# Design review: a nanobody against a DUF1488 family protein

The starting design is a 123-residue nanobody that sets all three CDR loops against a DUF1488 family protein from Burkholderiaceae. All structures and outcomes here are computed predictions, not experimental results.

Target sequence: MIMFDGVIVAAEWFDEKRYGEYRGNGMTPQQAQAWVNAVELTEIFQGISLEKAKEFAYFIARLWDEAIKQNFPDEVTRASVVLEADLGEVFVTIGEFSD

Starting design: QVQLQESGGGLVQPGGSLRLSCAASGFTSSISFLNWVRQAPGEGREWVSSITVSGGYTYYADSVKGRFTIARDNVKNTLYLLMDSLKSDDTAVYYCARSTPLVDDDLSGVKSWGQGTQVTVSS

Predicted structure:
Amino acid sequence: MIMFDGVIVAAEWFDEKRYGEYRGNGMTPQQAQAWVNAVELTEIFQGISLEKAKEFAYFIARLWDEAIKQNFPDEVTRASVVLEADLGEVFVTIGEFSD
Amino acid sequence: QVQLQESGGGLVQPGGSLRLSCAASGFTSSISFLNWVRQAPGEGREWVSSITVSGGYTYYADSVKGRFTIARDNVKNTLYLLMDSLKSDDTAVYYCARSTPLVDDDLSGVKSWGQGTQVTVSS
């Protein structure tokens, strides 16, 4: 995890070009943060049950929250789980899609 | 199941205008992009334009900037593509698509495709 443009991003898969595309169309850093950090567990682990993907998403979110607290103690940003049960899609990200 | 159904295609003269519609059903996700993708005869699929379901942020391919406008009616759950200043190069089947990331040229991340609507621009 690193600080970029005043927000926390996942360094291992941070796509700076994609972040710039989101920002260039009027997203705030906080809005772009949630999009660029998002990982779909149901796509990565094809065939996973929705319930197991959900459990794994919450486990990852807890690990990311501990890493955020340790490395960025002044930041209030936390990991989020997005559950689209009717579509069978489970995501985890750093930040929130609200706004 | 997400279902996407395009309409509004047809025959139009160069310089003309056309509005495509896409009826969307079966999803409520705020993290989705809705996309227009086209396929010209004998060619691969080409991304045209995208809009976020939440916030309405819009994206355009360079080939259509200033001529095409993407819009969404949240009440009707309908996606639109307003096409102005049409050229013969715009002749294609136009598809409505849902994705979770912003798509790039390889269209990775598309979750659902519509059936397509034909647009023909002929002199």

Numbering is sequential along each chain and follows no antibody scheme.

In CDR1, I31 sits in a hydrophobic patch formed by target W35, V82, F91 and F97, while F33 rests on target Y22 and W35. Binder S29 lies against target E84, and binder V2 and F27 against target L87. In CDR2, Y57 covers target G26, M27 and Q31, and Y59 meets target Y22 and N25.

In CDR3, T100 touches target F91, and L102 lies along target R18, E21 and Y22. Salt bridges join binder R98 to target E89, binder D104 to target R18, and binder K111 to target E40 and E43.

## Y57S/L102F

Modelled against the target, Y57S/L102F shows essentially no change in affinity. Serine gives up the tyrosine's packing and its hydrogen bond to target Q31. Binder F102 keeps the backbone hydrogen bond to target R18 and leans on target Y22 and N25, while binder F33 reaches target M27. Gains may offset losses. The starting sequence remains the working design.

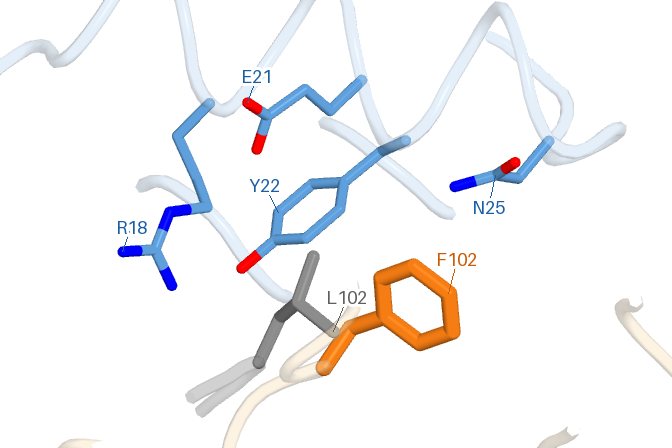
L102F beside target R18, E21, Y22 and N25, with the old side chain gray, the new one orange and target residues blue. Here and below, any dashes link polar atoms that lie close in one sampled model; the description keeps to bonds found in a majority of the models.

## R98Q/K111R

For R98Q/K111R, the prediction is much worse binding. The mutant cannot be placed reliably on the target. Glutamine removes the charge that paired with target E89, and arginine reshapes the partner of target E40 and E43. The lost charge is a plausible cause, though the pair does not isolate it, and neither mutation is kept.

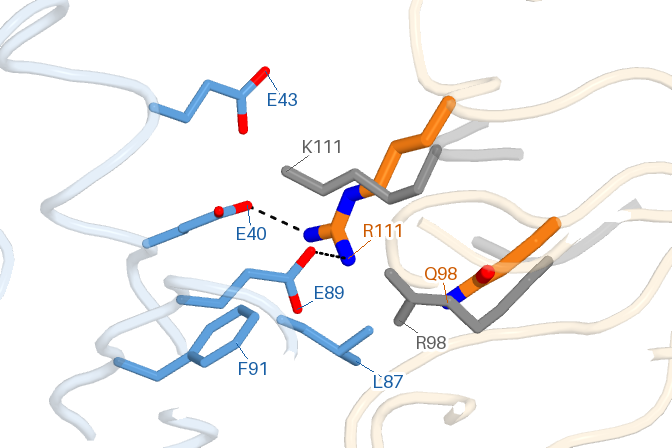
R98Q and K111R with target E40, E43, L87, E89 and F91.

## S29G/I31V

Where S29G/I31V is made, predicted affinity climbs. Valine, though smaller than isoleucine, still reaches target W35, V82, F91 and F97. Glycine only grazes target E84, but neighboring binder S30 gains a backbone hydrogen bond to that glutamate. Less bulk may let the loop settle more favorably. Both mutations enter the working design.

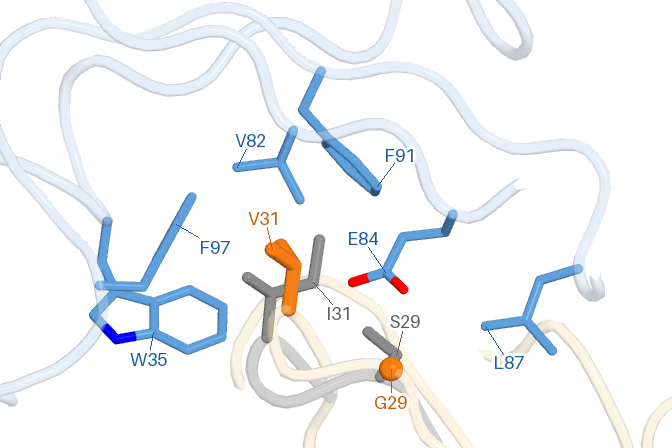
S29G and I31V with target W35, V82, E84, L87, F91 and F97.

## F27S/R98T

F27S/R98T seems to diminish predicted affinity sharply. No dependable binding arrangement emerges. The mutant lacks both the ring that rested on target L87 and the charge that met target E89, so either loss could be responsible. It is dropped.

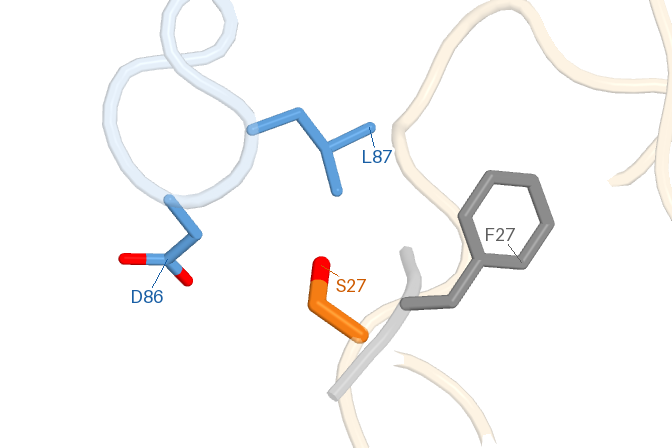
F27S near target D86 and L87.

## G29N/P101A

The affinity of G29N/P101A is estimated to be close to that of the working design. Binder N29 and T28 gain hydrogen bonds to target E84, while alanine, like the proline before it, makes little contact. In exchange, binder S30 loses its bond to that glutamate, binder F27 leaves target L87, and binder K111 leaves target E43. The trade appears even and is not adopted.

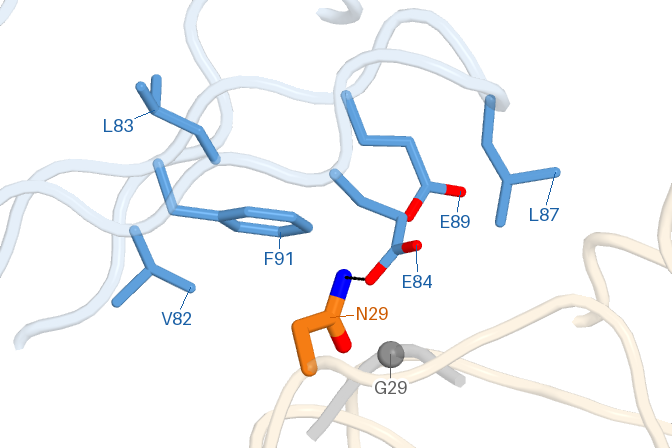
G29N among target V82, E84, L87, E89 and F91.

## R98S

Modelled against the target, R98S shows a large loss in affinity and is discarded. Serine cannot replace the salt bridge to target E89, and the mutant finds no convincing placement. Losing this arginine is therefore damaging by itself, which could also account for both earlier double mutants that removed it.

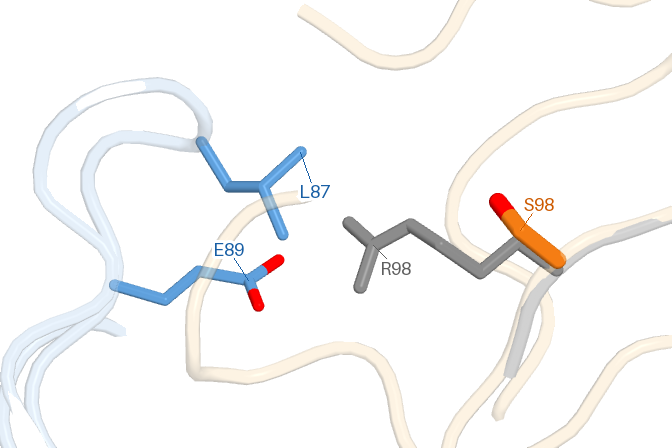
R98S laid onto the earlier design's pose, beside target L87 and E89.

## S30R/Y57H

For S30R/Y57H, the prediction is better binding. Arginine keeps the serine's backbone hydrogen bond to target E84. Histidine retains the tyrosine's contact with target G26 and M27 and its hydrogen bond to target Q31. Binder S54 gains a hydrogen bond to target D99, perhaps through a small adjustment of CDR2. Both mutations are carried forward, with their separate contributions unresolved.

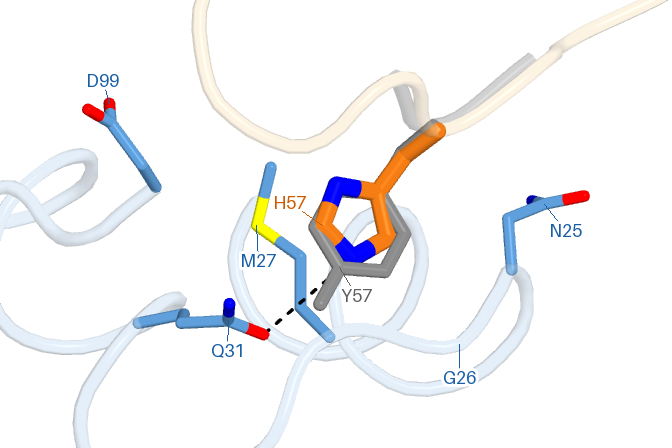
Y57H with target N25, G26, M27, Q31 and D99.

## S32D/Y59R

With S32D/Y59R, predicted affinity falls. Aspartate replaces a largely unengaged serine and brings negative charge near target E89. Arginine gives up the tyrosine's contact with target Y22 and brings positive charge near target R18. Binder V31 also loses target W35. Repulsion at either site could explain the decline, and the working design stands.

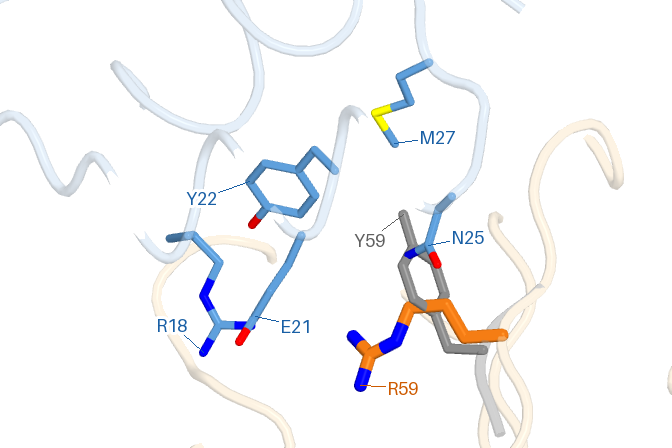
Y59R with target R18, E21, Y22, N25 and M27.

## V31E

V31E appears to diminish modelled affinity greatly. Glutamate still touches target F91 and F97, but loses target W35 and V82 and sits close to the acidic target E84 and E89. Binder R30 also loses its backbone bond to target E84. A carboxylate here probably pays for both partial burial and repulsion, so valine stays.

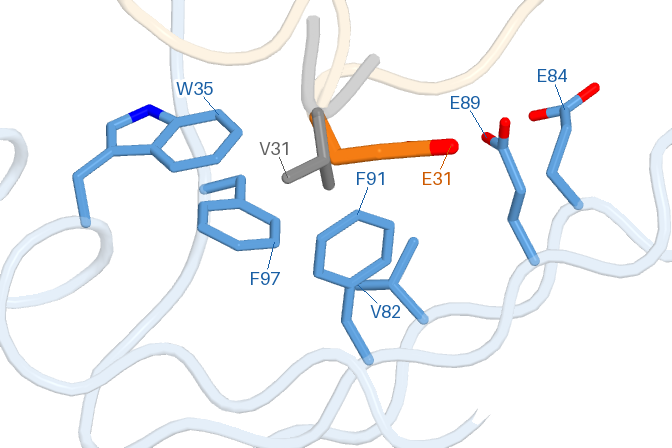
V31E among target W35, V82, E84, E89, F91 and F97.

## R30Q

The R30Q mutant's estimated affinity is near that of the working design. Glutamine keeps the backbone hydrogen bond to target E84 and adds contact with target V82, while binder S54 loses target D99. Positive charge seems dispensable at this position, but without a gain the arginine is retained.

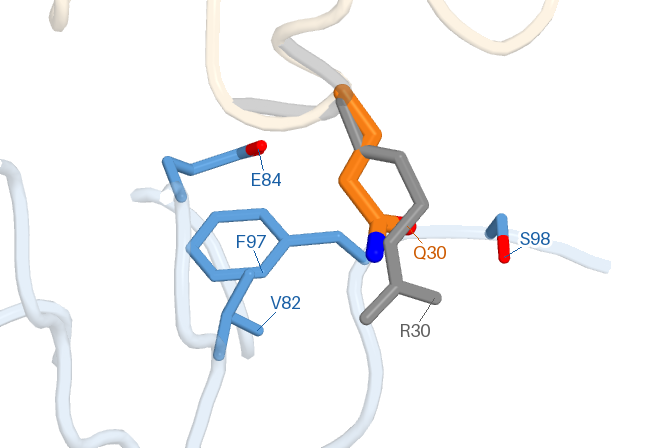
R30Q with target V82, E84, F97 and S98.

## G29S/H57Y

G29S/H57Y, which restores two starting residues, shows a computed loss in affinity. Serine hydrogen-bonds to target E84 and tyrosine adds packing against target Q31, while binder K111 loses a salt bridge it has by now formed with target E89. The local contacts do not explain the decline. Neither reversal is kept.

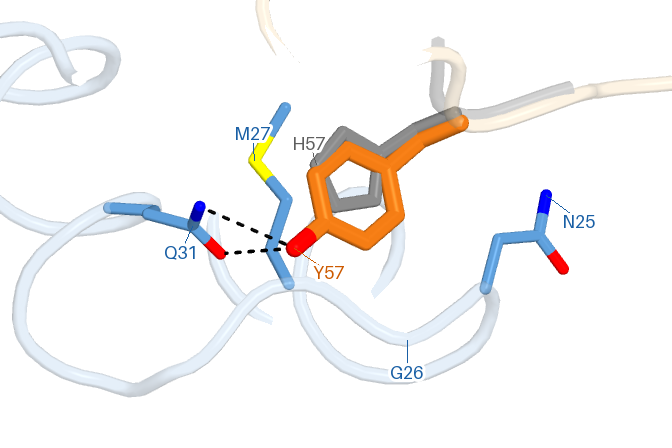
H57Y with target N25, G26, M27 and Q31.

## T52I/H57T

For T52I/H57T, the predicted verdict is worse. Isoleucine gains packing against target W35, but threonine touches target N25 in place of the histidine's contacts with target G26, M27 and Q31. The bond from binder S54 to target D99 also disappears. These losses may outweigh the new hydrophobic contact, and the pair is set aside.

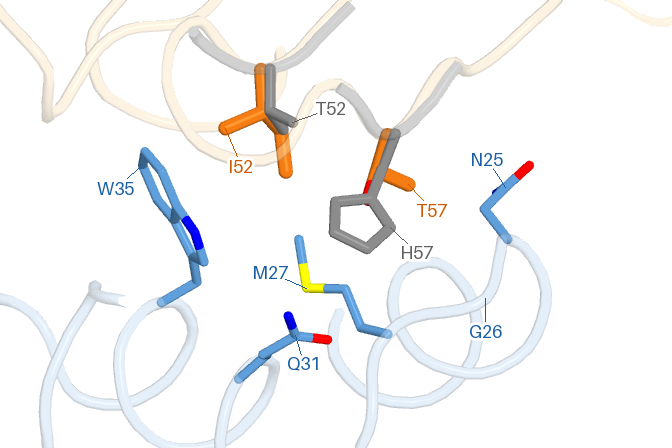
T52I and H57T with target N25, G26, M27, Q31 and W35.

## R30H

Where R30H is made, predicted affinity is preserved. Histidine makes the same backbone hydrogen bond to target E84 as arginine and glutamine, suggesting that this position works mainly through its main chain. The working design is unchanged.

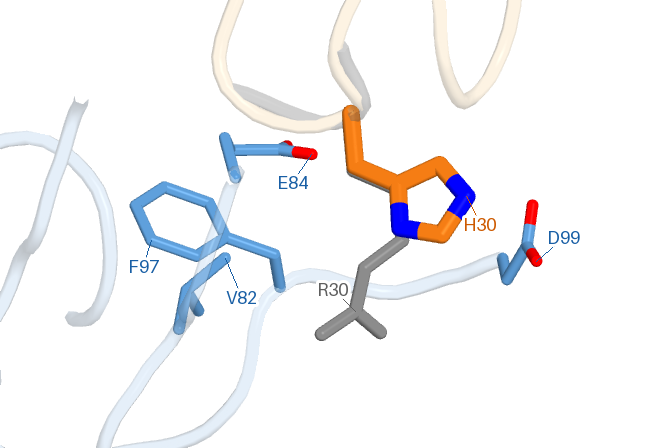
R30H with target V82, E84, F97 and D99.

## D104K

D104K seems to enhance predicted affinity. The aspartate paired with target R18, whereas lysine lies against target E21 and forms a salt bridge there. Binder D105 pairs with target R18 in this mutant, so both charges on the helix have partners. That apparently outweighs binder D105 nearing target E21 and binder K111 losing target E43. The mutation joins the working design.

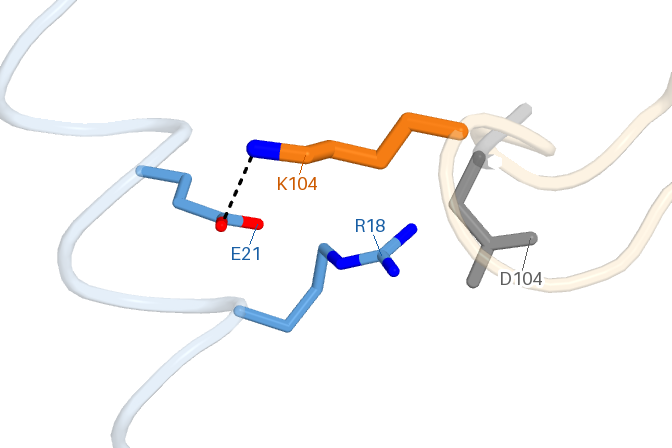
D104K with target R18 and E21.

## Y59I/T100V

The affinity of Y59I/T100V is estimated to be far below that of the working design. Isoleucine still touches target Y22 and N25. Valine keeps target F91 but lacks the hydroxyl with which threonine now hydrogen-bonds to target E40. Binder V31 also loses target W35, and binder L102 loses its hold on target R18. Either mutation could drive this wider disturbance, and neither is kept.

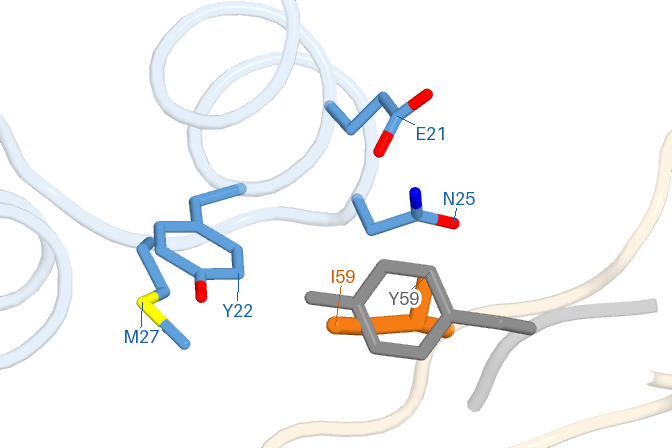
Y59I with target E21, Y22, N25 and M27.

## H57L

Modelled against the target, H57L loses affinity. Leucine covers target G26 and M27 as histidine does, so local contacts offer little explanation. Farther away, binder F27 leaves target D86 and L87, and binder Y59 leaves target Y22, suggesting a shift in how the nanobody sits. Histidine stays.

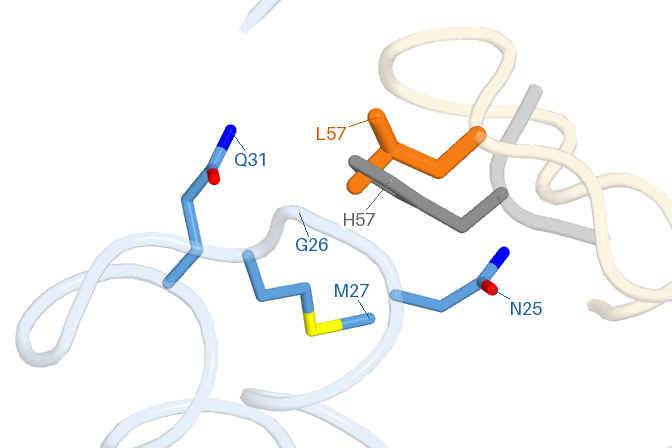
H57L with target N25, G26, M27 and Q31.

## S29G/S30R/I31V/Y57H/D104K

The best design combines these mutations and is predicted to bind far better than the start, with moderate confidence in its modelled interface.

Final design: QVQLQESGGGLVQPGGSLRLSCAASGFTGRVSFLNWVRQAPGEGREWVSSITVSGGHTYYADSVKGRFTIARDNVKNTLYLLMDSLKSDDTAVYYCARSTPLVKDDLSGVKSWGQGTQVTVSS

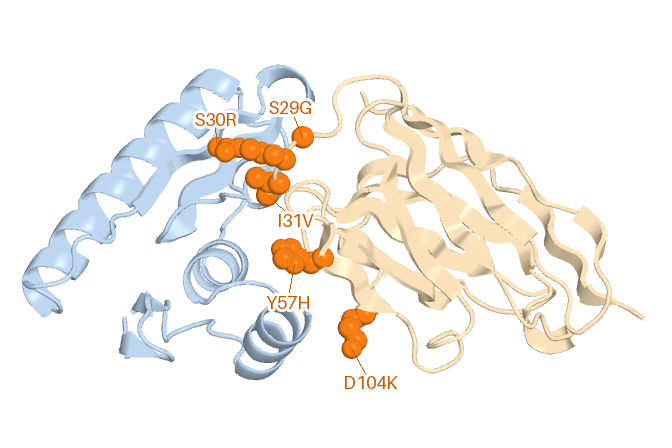
The whole final complex, with the target pale blue, the binder pale orange and side chains that differ from the start as orange spheres.

## What the predictions favor

The predictions favor a hydrophobic center with well-placed positive charges around it. The clearest evidence comes from single mutations. Binder position 98 needs its arginine facing target E89, and position 104 does better with lysine facing target E21. Binder position 31 suits a compact hydrophobic residue against target W35, V82, F91 and F97. At binder position 57, histidine is preferred to leucine over target G26 and M27.

Binder F27, G29, Y59, T100 and K111 are worth retaining, although they are tested only in pairs. Binder F33, never mutated, supplies aromatic packing on target Y22 and W35. Binder position 30 is permissive, accepting arginine, glutamine or histidine while its backbone holds target E84.

The predictions argue against removing binder R98, placing acidic side chains near target E84 and E89, or stripping the ring from binder Y59 together with the hydroxyl from binder T100.